Nanobody edits against a Paenibacillus YopX domain protein

The target is a YopX protein domain-containing protein from Paenibacillus, with this sequence: MSFTVDQIVHKIDKPFLYVDYNELIEEDIIMLSKIDIKNDYFGVPVSLCEGLEVVGFQKDEDIDGTRDDIIVEGVCILNKTGYFNHVKWVLKIDDKGIRYMSDFLEKGW

Starting nanobody, numbered sequentially rather than by an antibody scheme: QVQLVESGGGLVQAGGSLRLSCAASGSTRRIFYMGWYRQAPGKQRELVAAINSDGNTIYADSVKGRFTLSRDNAKNTVYLQMNSLKPEDTAVYYCNVLVGRSYWGQGTQVTVSS

Structure prediction before any mutation:
Amino acid sequence: MSFTVDQIVHKIDKPFLYVDYNELIEEDIIMLSKIDIKNDYFGVPVSLCEGLEVVGFQKDEDIDGTRDDIIVEGVCILNKTGYFNHVKWVLKIDDKGIRYMSDFLEKGW
Amino acid sequence: QVQLVESGGGLVQAGGSLRLSCAASGSTRRIFYMGWYRQAPGKQRELVAAINSDGNTIYADSVKGRFTLSRDNAKNTVYLQMNSLKPEDTAVYYCNVLVGRSYWGQGTQVTVSS
Repeated sequence: MSFTVDQIVHKIDKPFLYVDYNELIEEDIIMLSKIDIKNDYFGVPVSLCEGLEVVGFQKDEDIDGTRDDIIVEGVCILNKTGYFNHVKWVLKIDDKGIRYMSDFLEKGW
Repeated sequence: QVQLVESGGGLVQAGGSLRLSCAASGSTRRIFYMGWYRQAPGKQRELVAAINSDGNTIYADSVKGRFTLSRDNAKNTVYLQMNSLKPEDTAVYYCNVLVGRSYWGQGTQVTVSS
């Protein structure tokens, strides 16, 4: 059974933007973009601005190879961390943290 | 649930060294990020050092060259070697582990006297 962002991408009225969990800067800050535009899940360019609410996602698999994507909710902000200064935009992750789609679907939005 | 065991804090003279450790247990999911934050009285909590699942490390500018973060993946443990300590390093140091959500240790006091 696969647990993918495809199952929710049409139900939430926010841009779905790819993130890489290996690009965490702080426990709740992840790299988003070097420039002011990032393509969403559908390949549509999204203009990034401070305060833009987004869903970050990454394709992932469980240890048995079952697809179980990860998802974060948060807001786009300027990178003021002092780290990786070439990255202009970061995603500030909300207090729900990083969730696997299997957990997200079971426990709700 | 994730349990964190912190150790290694205390009182030390300026110029001295301390080694902090934090062991994480109880996780059935991948640990994405482990590290240390600190908070001095009247200040906001700040990142000291962290290591992600790929082994990449981040250090606050104020500690670069003096502190070294290392990880033992087999034990899910991070170590913070703190050398050339200064009075401004005085703070409560918190272990931070990200597994879905952040888990925080209870904090360990580090006091550096002049």

All structures and binding outcomes here are predictions from computer models of the interface, not measurements.

1. The D54L mutant is expected to be a weaker binder than the starting design. Asp54, in the nanobody's CDR2 loop, lies against the target's Asn22 and hydrogen bonds to it. With leucine, the complex has no reliable modelled arrangement. A hydrocarbon side chain is probably a poor neighbour for that polar amide.

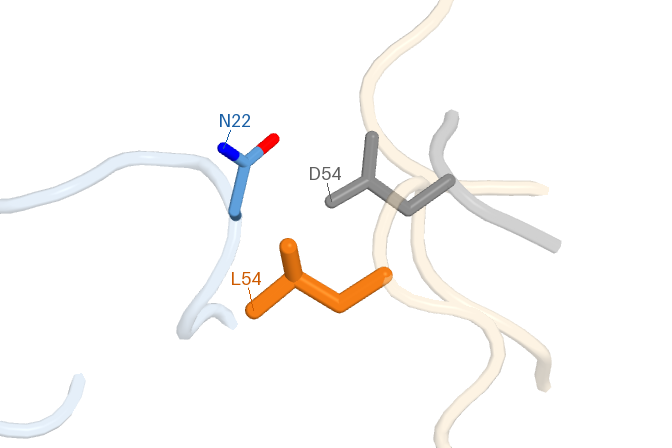
D54L beside the target's Asn22, with the old side chain in gray, the new one in orange and target residues in blue. Each close-up shows one of several predicted models, with close polar atoms joined by dashes; a bond that most other predictions lack is treated as absent in the text.

2. G100R, in CDR3, is also expected to bind more weakly than the starting design. The nanobody's Gly100 makes a backbone-to-backbone hydrogen bond with the target's Ile98, and the arginine mutant cannot be placed with confidence. A long side chain may not fit where the two backbones run so close.

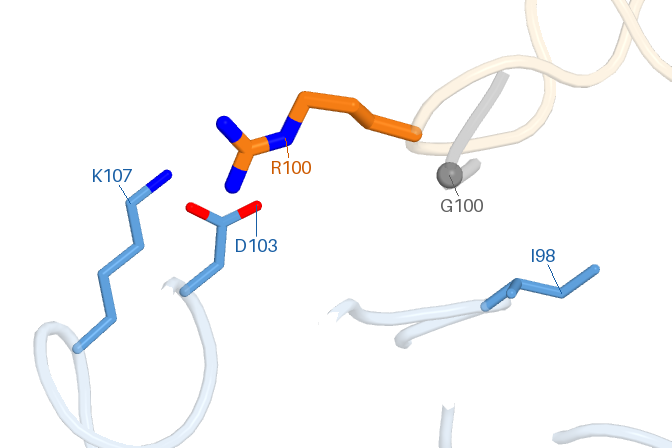
G100R laid onto the earlier pose, with the target's Ile98, Asp103 and Lys107.

3. With I58Y, the prediction is a weaker binder, so the starting design stays. Ile58 of CDR2 rests on a hydrophobic patch formed by the target's Ile25, Tyr83 and Phe84. Tyrosine yields no dependable pose, perhaps because its longer, flat ring fits the patch less well than a compact, branched side chain.

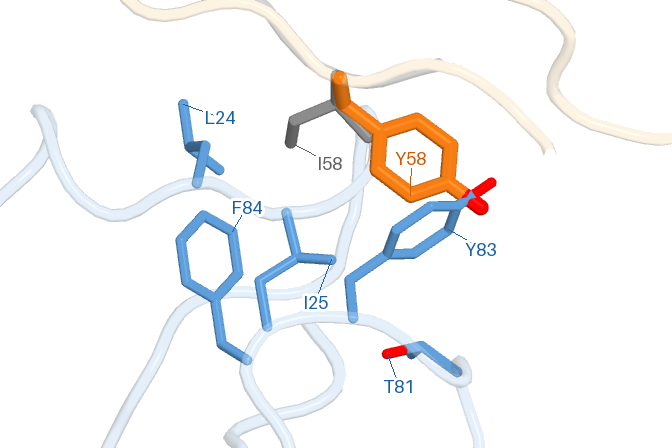
I58Y laid onto the earlier pose, with the target's Ile25, Tyr83 and Phe84.

4. S53D is expected to be a stronger binder and becomes the best design so far. Ser53 in CDR2 hydrogen bonds to the target's Asn22, whereas aspartate only grazes it. The nanobody's Asp54 also loses a hydrogen bond to Asn22, but its Asn52 gains one to the backbone of the target's Leu24. The benefit may therefore come from how the loop settles, more than from any contact of the new side chain.

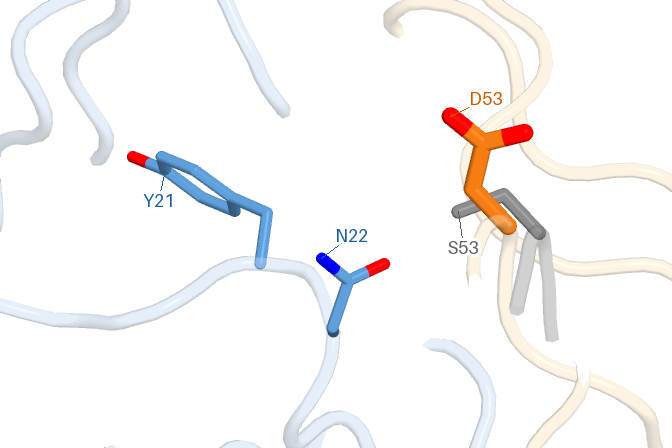
S53D with the target's Tyr21 and Asn22.

5. Y33F is expected to be a much weaker binder than the best design so far. Tyr33 in CDR1 lies along the target's loop from Leu24 to Glu27 and hydrogen bonds to the backbone of Ile25. Phenylalanine keeps the ring and removes only the hydroxyl, yet no credible complex emerges. This suggests that the hydroxyl anchors the ring to the loop.

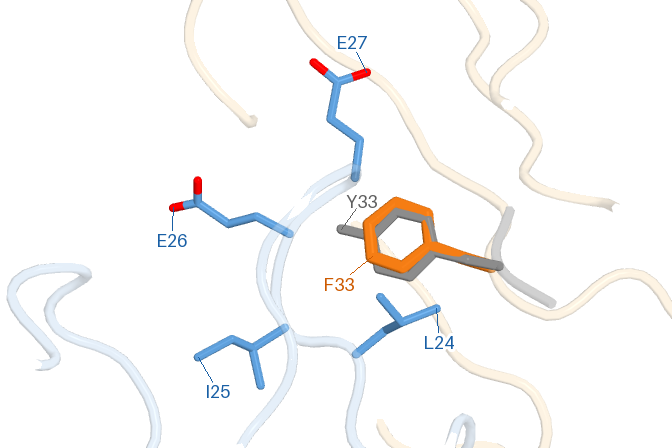
Y33F with the target's Leu24, Ile25, Glu26 and Glu27.

6. For R30H, predicted binding falls far below that of the best design so far. Arg30 in CDR1 forms a salt bridge with the target's Asp60, while the histidine mutant finds no settled position. Histidine is shorter and mostly uncharged at neutral pH, so it probably cannot serve this acidic partner.

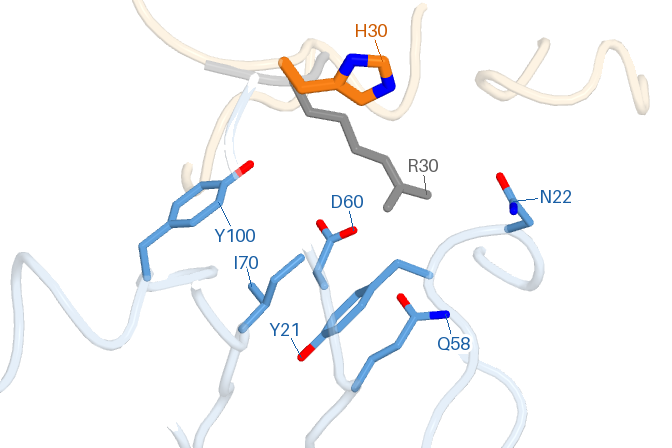
R30H laid onto the earlier pose, with the target's Tyr21, Asn22 and Asp60.

7. A much weaker binder is also expected from D54Y. In the best design so far, the nanobody's Asp54 sits against the target's Asn22 and hydrogen bonds to it through its own backbone. With tyrosine, the docking becomes uncertain. Taken with the leucine result, this suggests that bulky, largely nonpolar groups disturb this close approach.

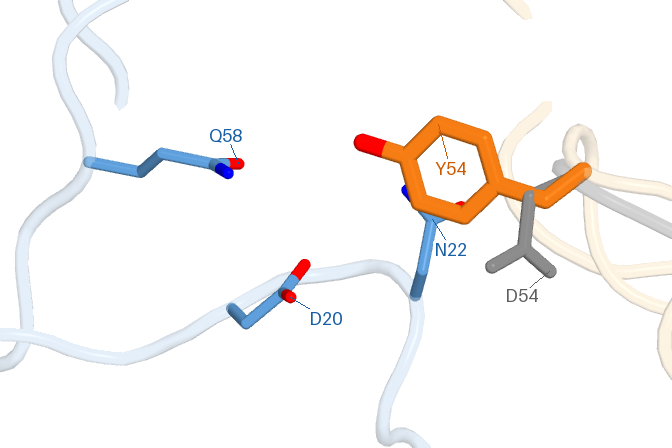
D54Y laid onto the earlier pose, with the target's Asp20, Asn22 and Gln58.

8. Y33W is expected to bind far more weakly than the best design so far. Tryptophan offers more surface than the nanobody's Tyr33 for the target's Leu24 to Glu27 stretch, but gives no trustworthy pose. Its ring NH sits in a different place from the tyrosine hydroxyl and probably cannot make the same bond to the target's Ile25 backbone.

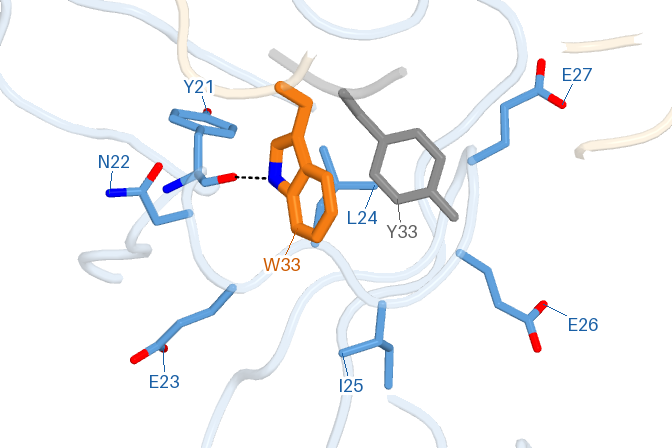
Y33W with the target's loop from Tyr21 to Glu27.

9. R29H makes for a much weaker expected binder. In the best design so far, Arg29 of CDR1 forms salt bridges with the target's Asp62, Asp68 and Asp103, leans on its Tyr100 and hydrogen bonds to its Ser102. The histidine mutant has no well-defined placement. Such an acidic cluster likely needs arginine's reach and broadly spread positive charge.

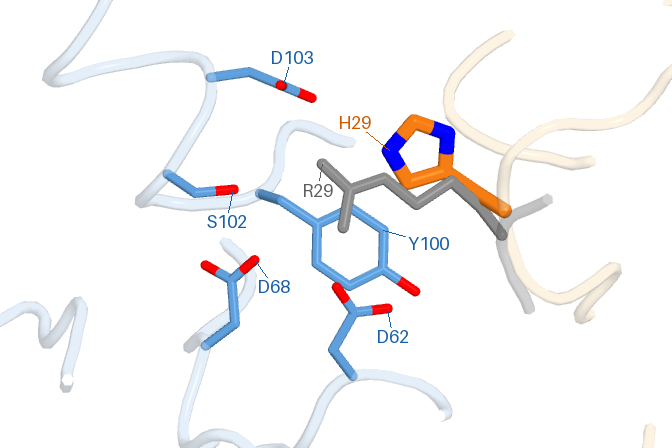
R29H laid onto the earlier pose, with the target's Asp62, Asp68, Tyr100 and Asp103.

10. The G100L mutant is expected to be far weaker than the best design so far. Where the nanobody's Gly100 pairs with the backbone of the target's Ile98, leucine leaves the complex unresolved. Both a charged and a hydrophobic side chain now do poorly here, which points to size or backbone shape as the likely difficulty.

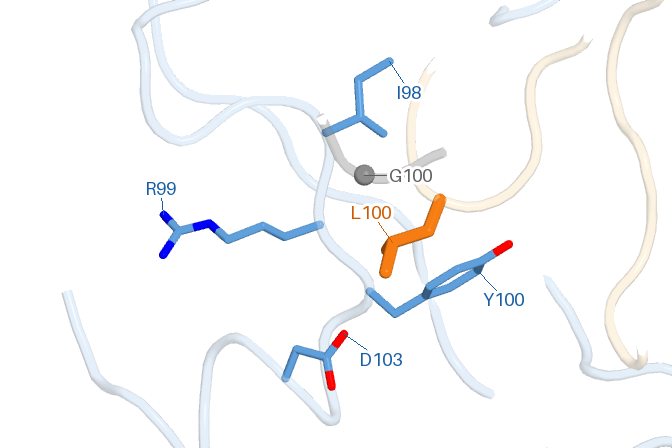
G100L with the target's Ile98, Arg99, Tyr100 and Asp103.

11. R29L+Y33T is expected to be a much weaker binder, and the S53D design remains in place. In the nanobody, Leu29 cannot form salt bridges with the target's aspartates, and Thr33 lacks the ring that covers the target's Leu24 to Glu27 loop. No convincing pose results. Each position is sensitive to other substitutions, so the loss cannot be assigned to just one edit.

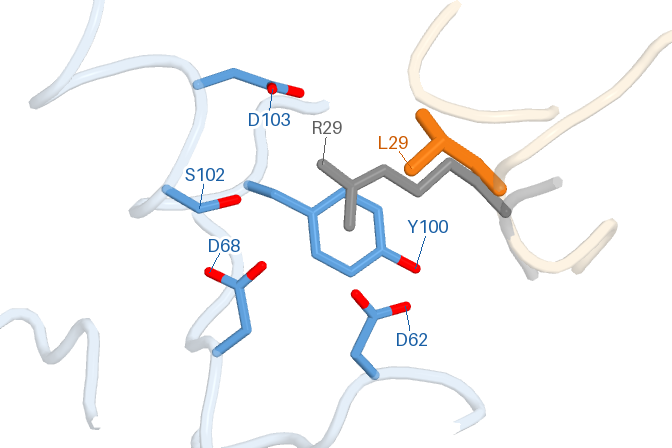
R29L laid onto the earlier pose, with the target's Asp62, Asp68, Tyr100 and Asp103.

12. D54N is expected to be a stronger binder and is carried forward alongside S53D. The nanobody's Asn54 lies against the target's Asn22 and keeps the backbone hydrogen bond, just as aspartate does, so the contacts do not explain the gain. One possibility is that removing a negative charge helps near an acidic target while preserving a small, polar shape.

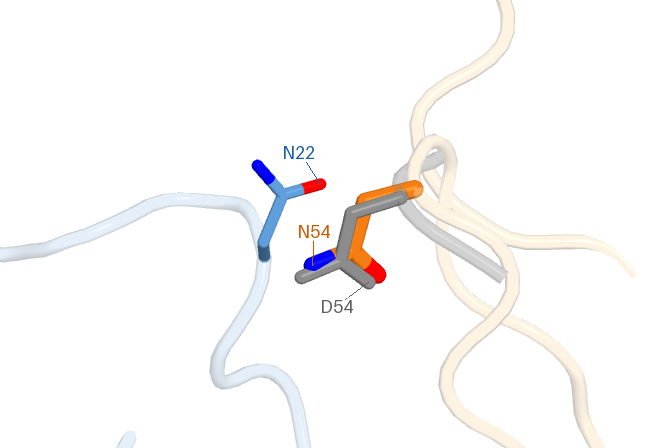
D54N beside the target's Asn22.

13. With F32R, a weaker binder than the best design so far is expected. Phe32 in CDR1 nestles among the target's Tyr21, Ile70, Ile98 and Tyr100. Arginine instead forms a salt bridge with the target's Asp60, and the nanobody docks differently. The new charge pair apparently does not make up for the lost hydrophobic contacts and the changed pose.

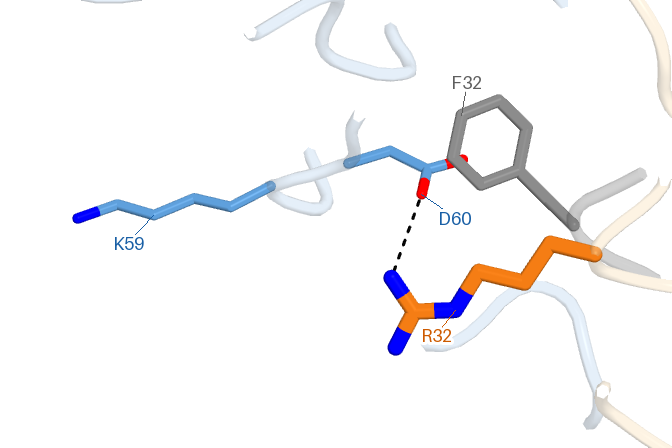
F32R with the old binder laid onto the new pose, beside the target's Lys59 and Asp60.

14. G100P is expected to be a stronger binder and joins the best design so far. Proline has no backbone NH, and the nanobody's hydrogen bond to the target's Ile98 disappears, but the ring now lies against the target's Ile98, Arg99 and Tyr100. The nanobody's Leu98 also reaches the target's Glu27. In exchange, its Arg29, Phe32 and Tyr33 lose contact with the target's Asp103, Ile98 and Ile25, respectively. A compact ring that stiffens CDR3 may fit where arginine and leucine do not.

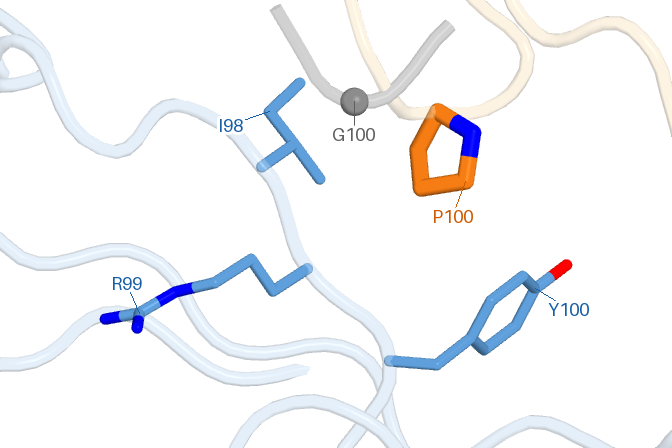
G100P with the target's Ile98, Arg99 and Tyr100.

15. F32R, now made with Pro100 in the nanobody, is expected to be a much weaker binder than the best design so far. Phe32 here touches the target's Tyr21, Ile70 and Tyr100, and with arginine the model gives no reliable complex. As a lone edit, a charge again seems a poor substitute for the ring at this hydrophobic spot.

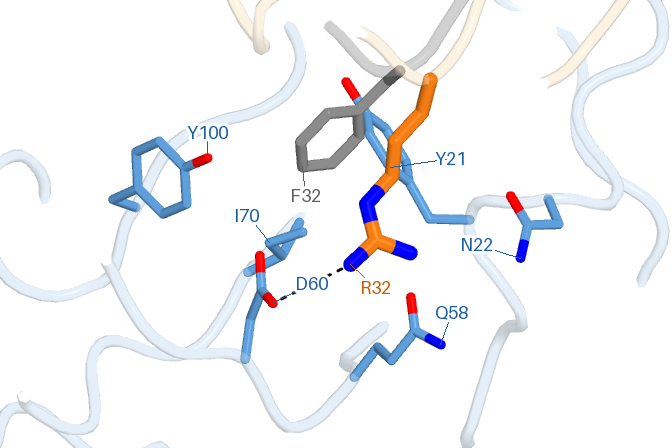
F32R with the target's Tyr21, Asp60, Ile70 and Tyr100.

16. Repeating Y33F on the best design so far gives a far weaker expected binder. The nanobody's Tyr33 now rests on the target's Leu24 and Glu26 and still hydrogen bonds to the Ile25 backbone. Phenylalanine again leaves the placement uncertain. The same outcome in a different background strengthens the case for the hydroxyl.

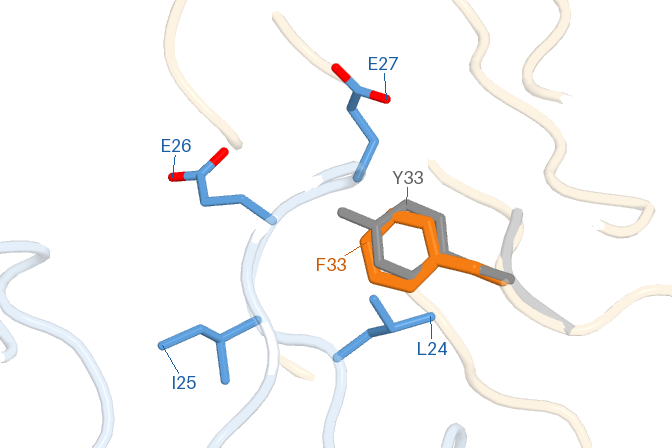
Y33F with the target's Leu24, Ile25, Glu26 and Glu27.

17. F32R+D53G is expected to be a stronger binder, and both edits are kept. The nanobody's Arg32 leaves the target's Ile70 and Tyr100 but stays against Tyr21, hydrogen bonds to Gln58 and forms a salt bridge with Asp60. The nanobody's Arg30 gives up its contacts with Asp60 and Tyr21. Its Gly53 trades aspartate's contact with Tyr21 for a backbone-to-backbone hydrogen bond with the target's Asn22, while its Thr28 gains hydrogen bonds to the target's Asp62 and the backbone of Ile63.

Because F32R alone does badly in the same background, Arg32 appears to depend on Gly53, perhaps for room or for relief from a competing negative charge. D53G is not tested alone, so its separate effect is unknown.

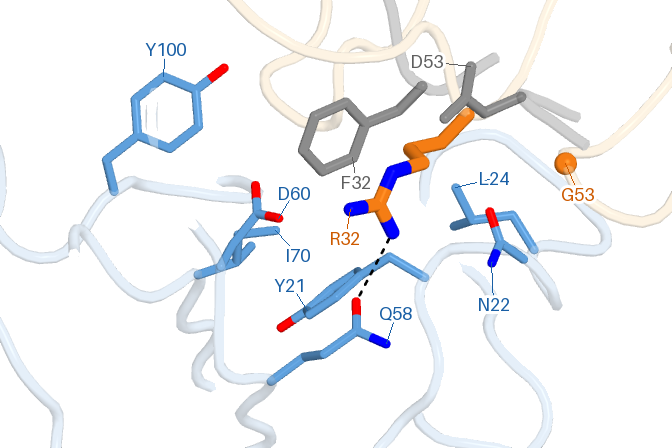
F32R+D53G with the target's Tyr21, Asn22, Gln58 and Asp60.

18. L98F is expected to be a much weaker binder than the best design so far and is not kept. Leu98 in CDR3 touches the target's Leu24 and Glu27. Phenylalanine retains these contacts and adds the target's Ile98, while the nanobody's Asn54 and Pro100 pick up the target's Glu23 and Tyr100. However, the nanobody's Tyr33 loses both its hydrogen bond and its packing with the target's Ile25, and Thr28 no longer rests on the target's Ile63. The larger ring may dislodge contacts that matter more than those it adds.

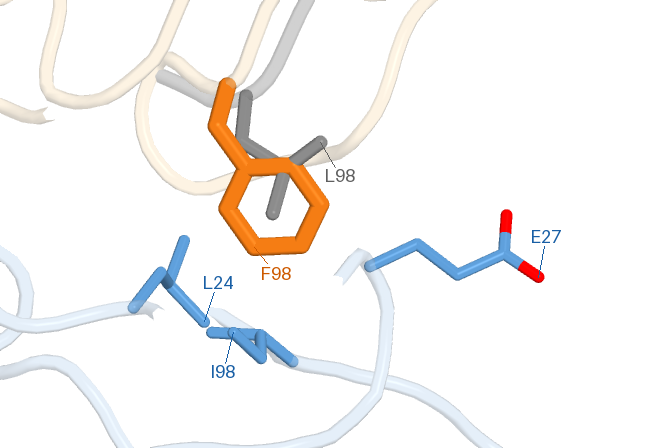
L98F with the target's Leu24, Glu27 and Ile98.

The best design overall comes from mutant 17 and differs from the start by F32R+S53G+D54N+G100P. It has a confidently modelled interface and is expected to be a much stronger binder than the starting nanobody.

Final sequence: QVQLVESGGGLVQAGGSLRLSCAASGSTRRIRYMGWYRQAPGKQRELVAAINGNGNTIYADSVKGRFTLSRDNAKNTVYLQMNSLKPEDTAVYYCNVLVPRSYWGQGTQVTVSS

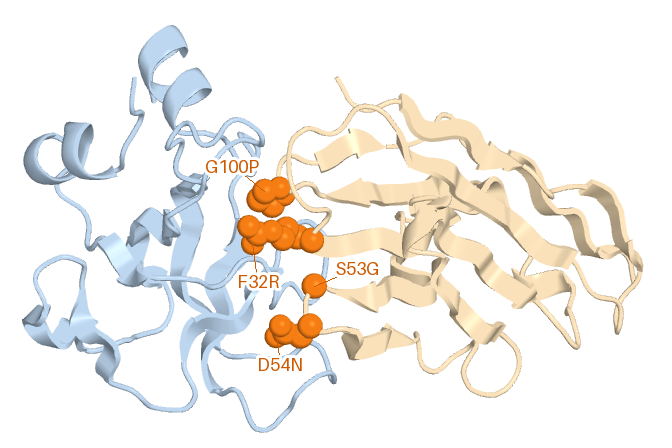
The whole final complex, with the target in pale blue, the binder in pale orange and side chains that differ from the start as orange spheres.

The predictions favor a binder that meets the target's acidic Asp60, Asp62 and Asp68 with arginines from CDR1. The nanobody's Arg29 is central, and histidine is a poor replacement at either position 29 or 30. Arginine at position 32 is favored only together with Gly53; otherwise, phenylalanine does better there.

Along the target's loop from Asn22 to Glu27, the predictions favor precise hydrogen bonding to the backbone. The nanobody needs tyrosine at position 33, with its hydroxyl reaching the target's Ile25. In CDR2, Asn52, Gly53 and Asn54 provide small or polar residues that lie close to the target's Asn22.

For the hydrophobic patches, the predictions favor compact side chains on the nanobody: Ile58 against the target's Ile25, Tyr83 and Phe84, Leu98 against its Leu24, and Pro100 against its Tyr21, Ile70 and Ile98. They argue against leucine or tyrosine at binder position 54, the aromatic replacements tried at 58 and 98, and long side chains at 100. Added bulk is a poor trade when it disturbs the polar anchors.